Variants of a minibinder against a NUDIX domain-containing protein

The target is a NUDIX domain-containing protein from Actinomycetes.

Here is the target sequence: MPERYRSIVDVHVILFRHGKILLLERQGTGYCDGMPHLPSGHLEEGEPADRAAVREVREETGVEVHPGLLRLVATVHHRQGADLARLGLFFLAEEWSGEPVNAEPHKCGKLLWADPDLLPSTTIPYPAAGIRAWRTGRAFTAHAWPDS

And here is our starting binder: NSGLSDREQLEMIANSPEATEEQKEIAGMLLDIVREKEEGTGSMTEAQIHAYVQQAVTVFRQDVREARQQ

Backbone model:
Amino acid sequence: MPERYRSIVDVHVILFRHGKILLLERQGTGYCDGMPHLPSGHLEEGEPADRAAVREVREETGVEVHPGLLRLVATVHHRQGADLARLGLFFLAEEWSGEPVNAEPHKCGKLLWADPDLLPSTTIPYPAAGIRAWRTGRAFTAHAWPDS
Amino acid sequence: NSGLSDREQLEMIANSPEATEEQKEIAGMLLDIVREKEEGTGSMTEAQIHAYVQQAVTVFRQDVREARQQ
């Protein structure tokens, strides 16, 4: 059977309120613990990407975002070595129900609200690239690909 | 590991058939940090980067050792 190239798709959710975005601090892996990132996760079989974004942000923070209020603001095509690449879809939400909480304390050390133009210096570069793409109006960017 | 740069060690993990998907993701995140530092756009110091890289390499080697003993 012909083998088709496949890539991971993941979704990131930018919760934007009062000029700041919500970041989650990694915890519990022994790697990069303490580094902020966005609510995010892999696209699952049988679900559209906007529903995946709603699911991930609910699982990680407890808030509910209506899918019709999500706006795709950036796509980042990230390469992770020769055999892995992913398309990261970055959704912006400016309205939601509930207040964010740390809903996964085994994976998250704390929540923090950050200025998207002055991210903490230890923010994970991949989500930072998506935030930067949003803030500079770049709908698509390739991240960590070899030159040409 | 002796004589390998942080970048080379991370590339070893990212391309290893013995690395889990999560370990490859972590190596990729750290390679991004290394690249930003090399390009003069990163805010982390070389010492901070090295500490994170050594932590990741240590865990990877431990996991490979345990897997080989099974």
């Amino acid at each position: 059977m012909p083998e088709r190239y496949r890539s991971i798709v993941d979704v990131h959710v930018i919760l934007f309120r009062h000029g700041k975005i919500l970041l989650l601090e990694r915890q519990g892996t022994g790697y990069c613990d303490g580094m902020p990132h966005l609510p995010s996760g892999h696209l699952e079989e049988g679900e559209p990407a906007d529903r995946a974004a709603v699911r991930e942000v609910r699982e990680e923070t407890g808030v509910e975002v209506h899918p019709g209020l999500l706006r795709l603001v950036a796509t980042v095509h990230h390469r992770q070595g020769a055999d892995l690449a992913r398309l990261g879809l970055f959704f912006l939400a400016e309205e939601w129900s509930g207040e964010p909480v740390n809903a996964e304390p085994h994976k998250c050390g704390k929540l923090l609200w950050a200025d998207p133009d002055l991210l903490p210096s230890t923010t994970i570069p991949y989500p930072a690239a998506g935030i930067r793409a949003w803030r500079t109006g770049r709908a698509f960017t390739a991240h960590a690909w070899p030159d040409s | 590991n002796s004589g390998l740069s942080d970048r080379e060690q991370l590339e070893m993990i990212a391309n290893s058939p013995e690395a889990t998907e999560e370990q490859k993701e972590i190596a990729g995140m750290l390679l991004d940090i290394v690249r930003e530092k090399e390009e003069g756009t990163g805010s982390m110091t070389e010492a901070q980067i090295h500490a994170y890289v050594q932590q990741a390499v240590t865990v990877f080697r431990q996991d490979v050792r345990e897997a080989r003993q099974q």

Every structure and every effect on binding that follows is a computed prediction rather than a measurement.

1. We begin with two mutations in the binder, D to Q at position 32 and Q to E at position 62. With both installed, we get a binder predicted to be about equivalent. One removes a negative charge from helix 2 and the other adds one to helix 3. Neither version can be placed reliably on the target, so we have no contacts to compare. The starting design remains the parent, the best design so far, on which the next step builds.

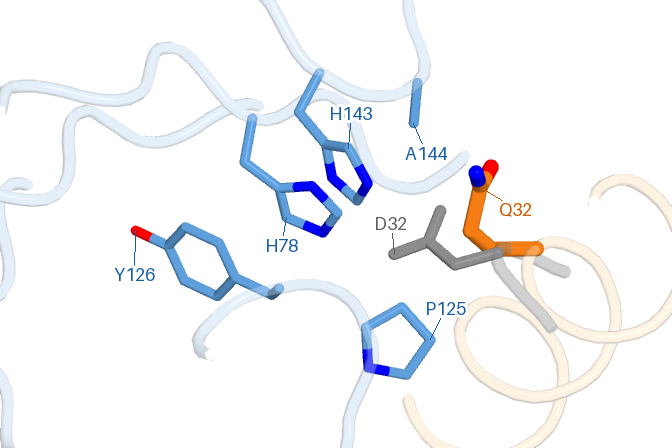
D to Q at position 32, with the old side chain in gray, the new one in orange, and target residues H78, P125, Y126, H143 and A144 in blue. These views use one predicted model apiece and draw its polar contacts as dashes; the description keeps to bonds found in a majority of the models.

2. Next, N to Q at position 15 is evaluated for its effect on binding, and the predicted call is neutral. This helix 1 side chain keeps its amide and grows by one carbon. How the binder sits remains uncertain, and we keep the parent.

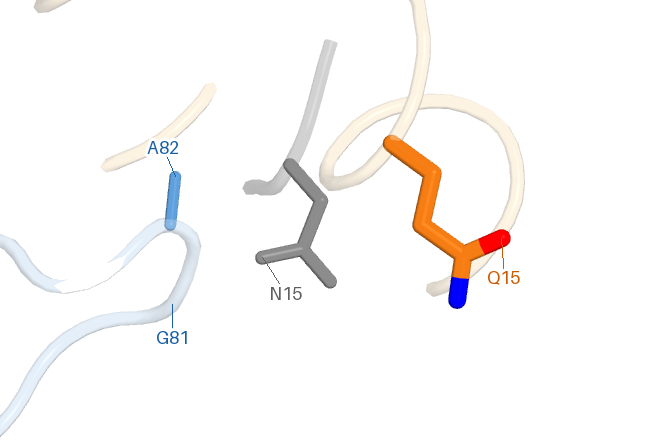
N to Q at position 15, with target residues G81 and A82.

3. Swapped into the parent alone, D to Q at position 32 does not appreciably alter predicted binding. Removing this charge is not enough to define an interface, which suggests that step 1 was not hiding a gain behind its second mutation.

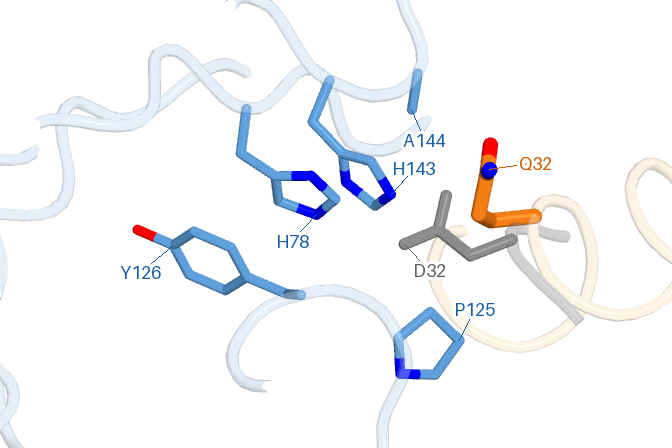
D to Q at position 32, with target residues including H78, P125 and H143.

4. With E to Q at position 21 installed, the binder is expected to do about as well as the parent. Glutamine preserves the shape of this helix 2 residue while removing its charge. There is still no dependable picture of the complex, so E21 stays.

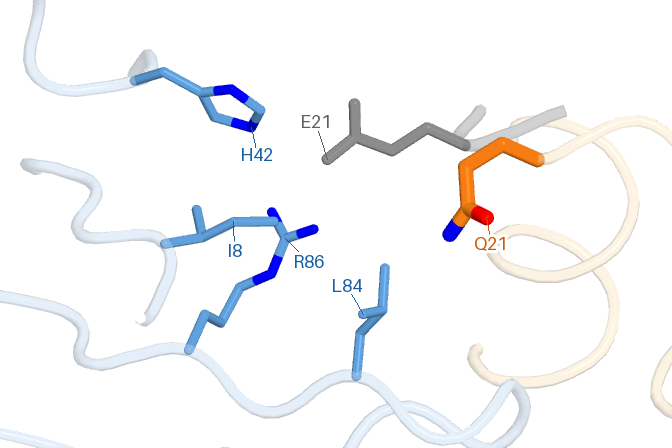
E to Q at position 21, with the target's I8, H42, L84 and R86.

5. Now we take D to E at position 32, and the computed call is neutral. This time the charge is retained and reaches one carbon farther. The extra length does not settle the binder onto the target, and we leave it behind.

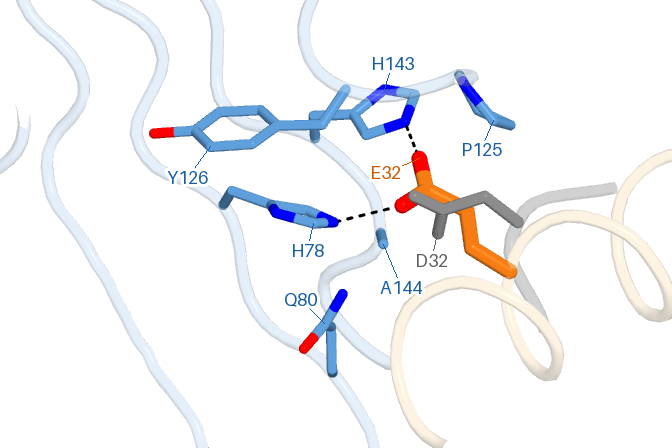
D to E at position 32, with target residues including H78, Q80 and H143.

6. Swapped into the parent, E to R at position 36 impairs predicted binding. An acid on helix 2 becomes a longer, positively charged residue. The charge reversal may be responsible, but with both placements uncertain, we cannot point to a contact that explains it. We keep E36.

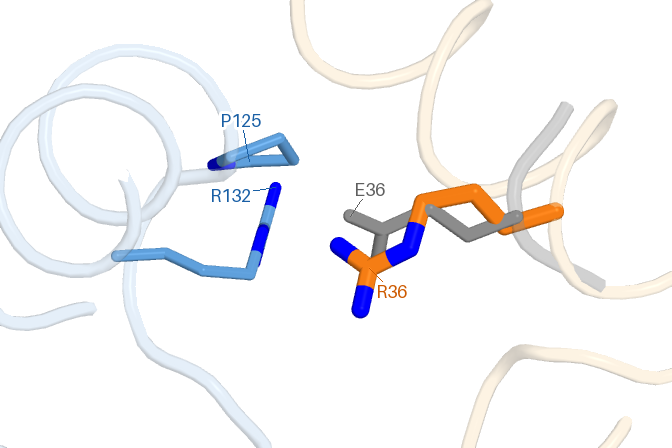
E to R at position 36, with target residues P125 and R132.

7. With E to D at position 21 and D to E at position 32 installed together, the prediction is a roughly equivalent binder. One acid shortens and the other lengthens, leaving the net charge unchanged. No trustworthy contacts emerge, and the parent stands.

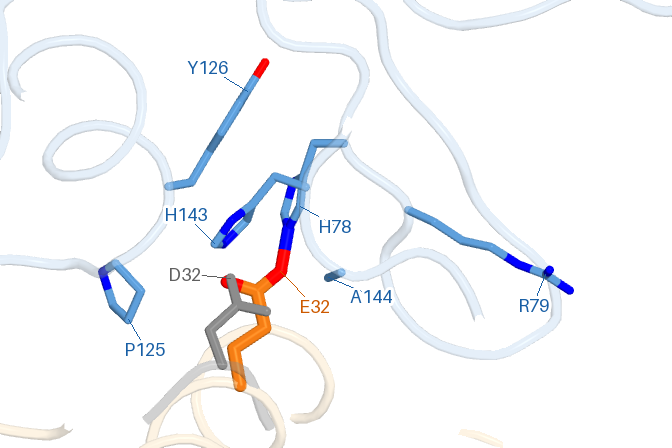
D to E at position 32, with target residues including H78, R79 and H143.

8. For I to K at position 26, the predicted effect on binding is neutral. Trading a branched hydrocarbon on helix 2 for a flexible, charged chain is a substantial chemical change. But we are comparing two poorly defined complexes, so the tie says little about what this position prefers. I26 stays.

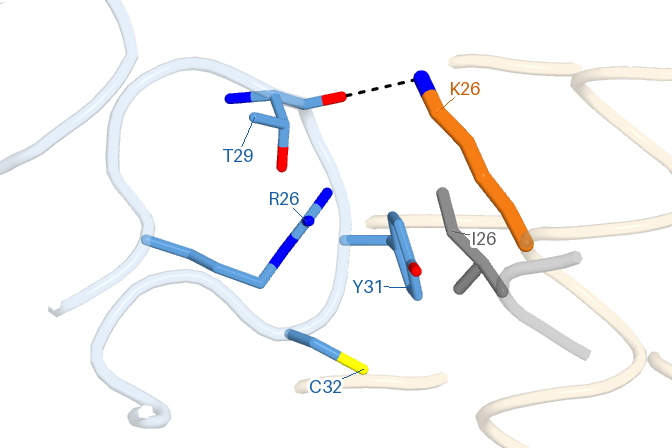
I to K at position 26, with the target's R26, T29, Y31 and C32.

9. Introduced into the parent, Y to F at position 52 leaves modelled binding about where it was. This helix 3 residue keeps its ring and loses its hydroxyl. We cannot assign a partner to either version, and the tyrosine is retained.

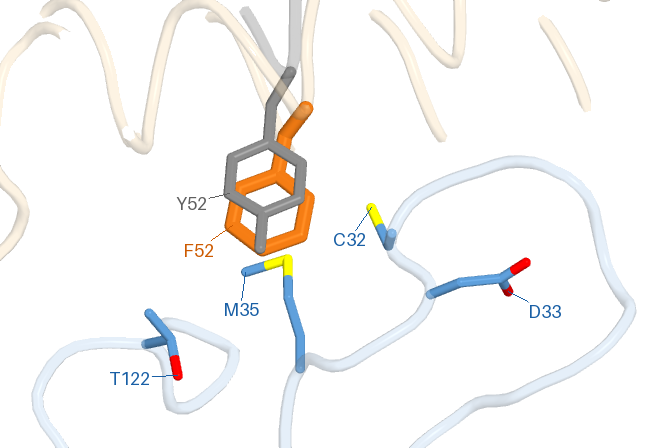
Y to F at position 52, with target residues C32, D33, M35 and T122.

10. With Q to I at position 23 and I to L at position 26 in place, the binder is predicted to be on a par with the parent. Helix 2 exchanges an amide for a hydrocarbon, and a side-chain branch moves one turn away from it. The binding geometry remains unresolved, and neither mutation goes forward.

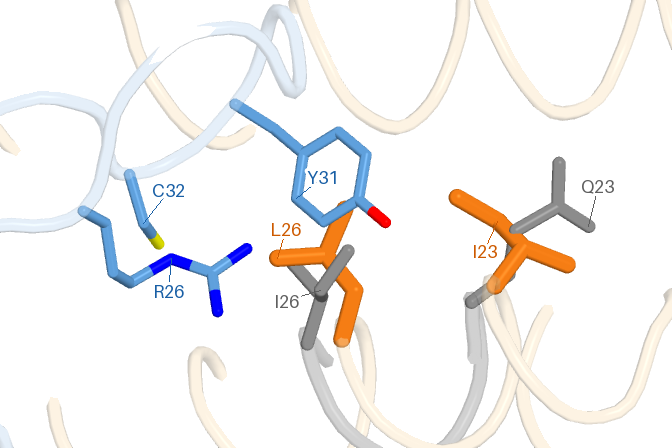
Q to I at position 23 and I to L at position 26, with the target's R26, Y31 and C32.

11. We evaluate E to D at position 22, and the computed verdict is neutral. Drawing this negative charge closer to the backbone of helix 2 gives us no clearer interface. Our parent is still the starting design.

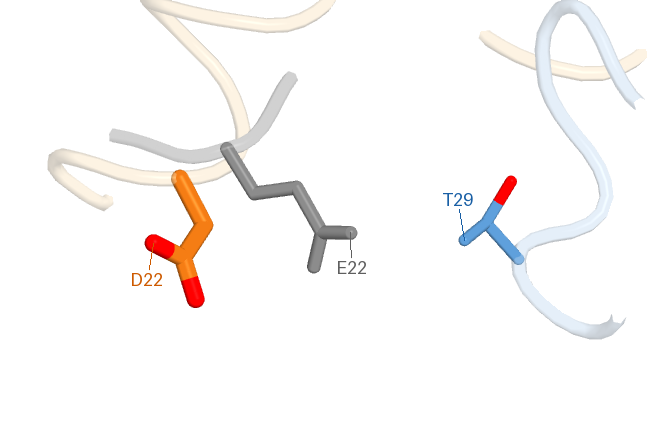
E to D at position 22, with target residue T29.

12. Swapped into the parent, A to I at position 27 boosts predicted binding. With alanine, the binder had no reliable placement. Now we can read contacts, and the isoleucine on helix 2 just grazes the target's Y31. A larger hydrophobic side chain plausibly suits that aromatic ring, though so light a touch hardly explains the whole gain. This variant becomes the parent.

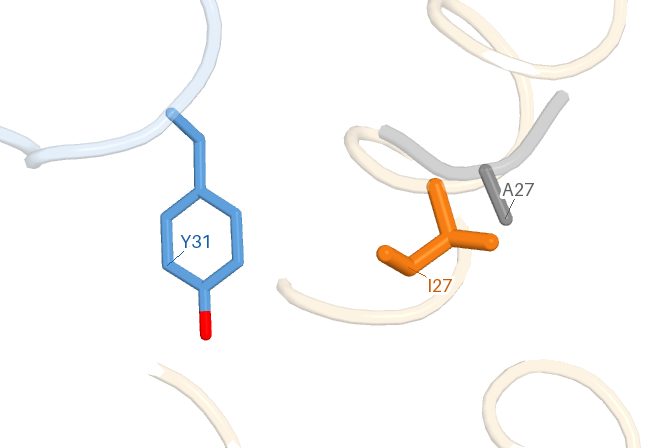
A to I at position 27, with target residue Y31.

13. With V to K at position 59 installed, we have a binder predicted to be far superior. Both valine and lysine rest against the target's G30 and Y31 from helix 3, and the lysine shows no salt bridge. Elsewhere, the binder's I26 now meets target C32, its M29 meets target Y126, and its Q55 hydrogen bonds to the backbone of target D33, while its Y52 leaves target C32. Lysine's long, flexible stem may preserve the local packing while letting both helices seat better. We carry K59 forward.

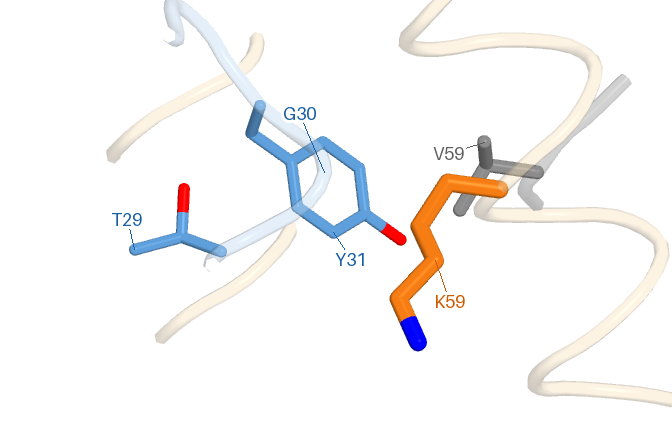
V to K at position 59, with the target's T29, G30 and Y31.

14. E to Q at position 25 is evaluated next, and the predicted call is strongly unfavorable. In the parent, this helix 2 glutamate hydrogen bonds to target H42 and lies against target R86, forming a salt bridge with it. Glutamine hydrogen bonds to both and contacts target Q80, but it cannot make a salt bridge. The binder's I27 also loses target Y31, and its Y52 returns to target C32. The likely lesson is that the charge matters here, and neutral hydrogen bonds do not replace it. We keep E25.

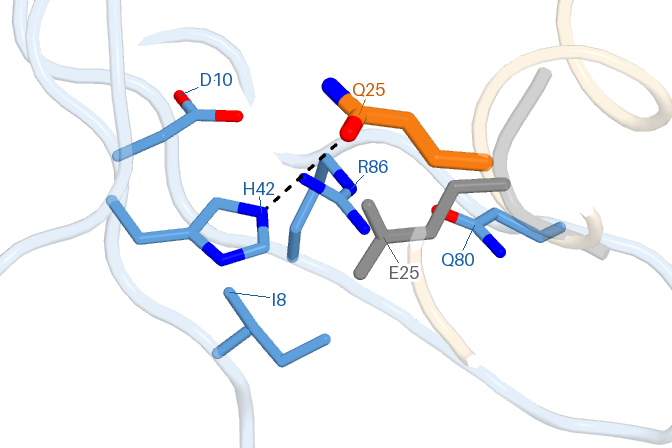
E to Q at position 25, with target residues including H42, Q80 and R86.

15. Swapped into the parent together, I to V at position 33 and S to T at position 43 improve predicted binding. On helix 2, the smaller valine stays against target P125 and gives up target M35. In the loop, threonine keeps serine's hydrogen bond to the backbone of target S121 and adds packing against that residue, presumably through its extra methyl group. The binder's I26 also gains contact with target R26. The fit may be closer overall, but we cannot credit either mutation separately. Both enter the parent.

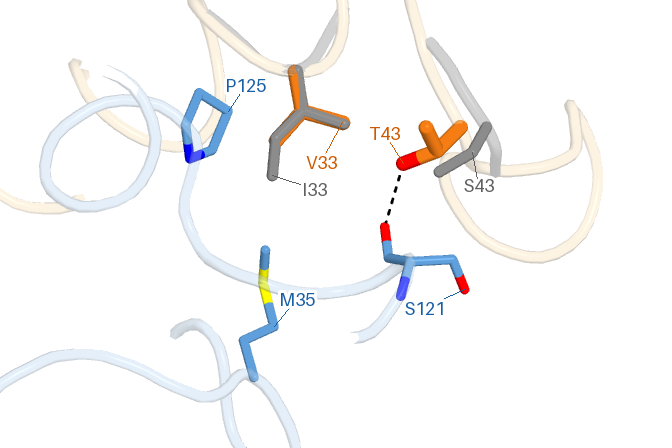
I to V at position 33 and S to T at position 43, with the target's M35, S121 and P125.

16. With Y to K at position 52 installed, the binder is expected to be inferior. Like the tyrosine, lysine lies against target M35, and it adds a hydrogen bond to the backbone of target D33. However, the binder's Q55 loses its hydrogen bonds to the backbone of target C32 and D33. One reading is that lysine competes with a neighbor better suited to that stretch of backbone. Y52 stays.

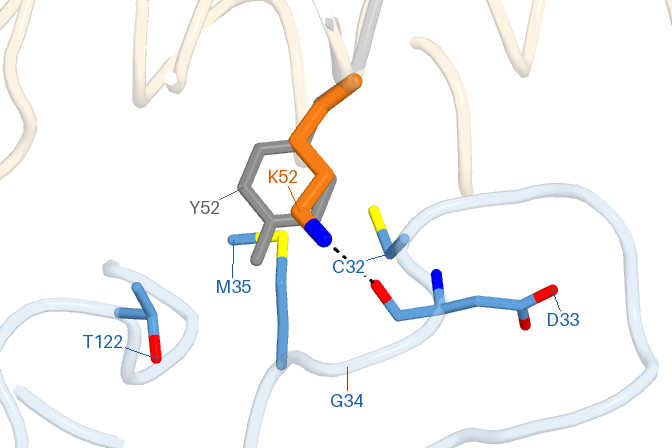
Y to K at position 52, with target residues including C32, D33 and M35.

17. We evaluate Q to I at position 23 on its own, and the predicted call is neutral. Glutamine hydrogen bonds to target Y31, whereas isoleucine makes a nonpolar contact with it, and the binder's M29 picks up target H78. Tyrosine offers both a hydroxyl and a ring, so one kind of contact may compensate for the other. The parent is unchanged.

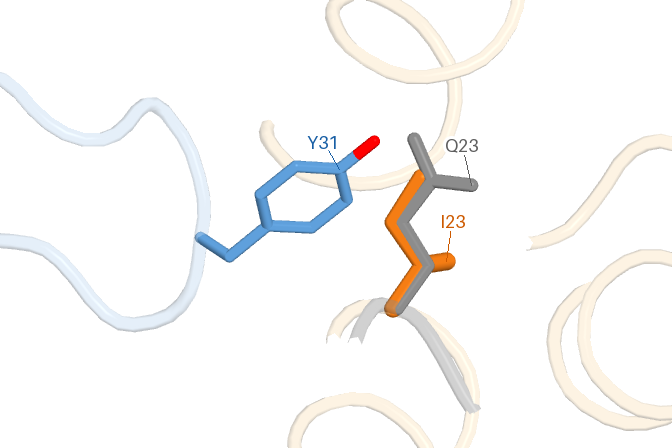
Q to I at position 23, with target residue Y31.

18. Brought into the parent together, D to Q at position 32 and Q to R at position 55 weaken predicted binding. The binder's D32 hydrogen bonds to target H78 and H143; glutamine touches target P125, H143 and A144 but makes neither bond. The binder's Q55 hydrogen bonds to target D33 and to the backbone of target C32 and D33; arginine merely brushes target G30. Elsewhere, binder Q23 and Y52 gain packing with target Y31 and C32, respectively, while binder E25 loses a backbone hydrogen bond with target Q80 and binder R35 leaves target A144. The lost polar contacts probably explain the decline, but we cannot divide the blame, since the neutral result in step 3 came without a defined interface. Neither mutation is kept.

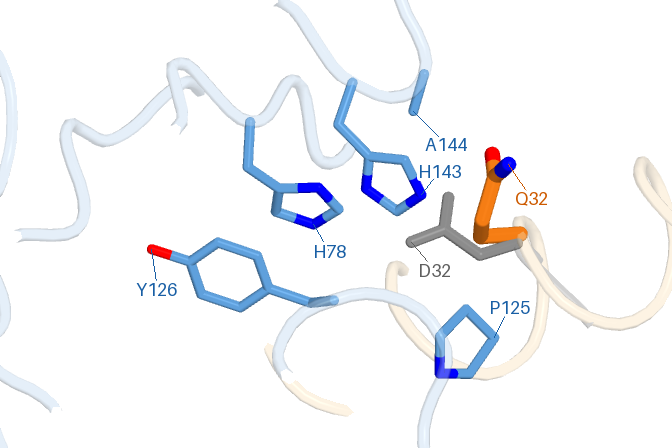
D to Q at position 32, with the target's H78, P125, Y126, H143 and A144.

The best design overall is therefore the one from step 15. It carries A to I at position 27, I to V at position 33, S to T at position 43 and V to K at position 59. It ranks far above the start in predicted binding, and its interface is modelled with confidence.

Here is its sequence: NSGLSDREQLEMIANSPEATEEQKEIIGMLLDVVREKEEGTGTMTEAQIHAYVQQAVTKFRQDVREARQQ

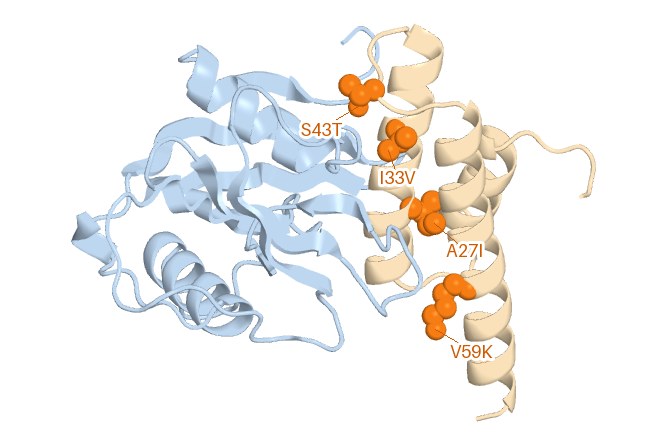
The whole final complex, with the target in pale blue, the binder in pale orange, and the side chains that differ from the start as orange spheres.

So what does this target want from a binder? The predictions favor two helices gathered around the target's loop from G30 to D33, especially Y31. On the binder, that means a hydrophobic isoleucine over alanine at position 27, and a long, flexible lysine over valine at position 59. Binder A56, F60 and D63 also engage target Y31, and position 23 can meet it with either glutamine or isoleucine. Nonpolar side chains line the adjoining surface: binder I26 and L30 against target C32, binder M29 against target I124 and Y126, and binder Y52 against target M35. Valine at position 33 and threonine at position 43 are favored as a pair, meeting target P125 and S121.

Around that packing, the predictions favor specific polar partners. The clearest is a negative charge at binder position 25, facing target R86 and H42. Aspartate at position 32 for the target's H78 and H143, and glutamine at position 55 for the target's loop backbone, also look worth keeping, although their evidence is intertwined. The changes to avoid, by these predictions, are neutralizing position 25, putting lysine at position 52, and combining glutamine at 32 with arginine at 55. Arginine at position 36 is disfavored too, though that comparison comes without a reliable structure.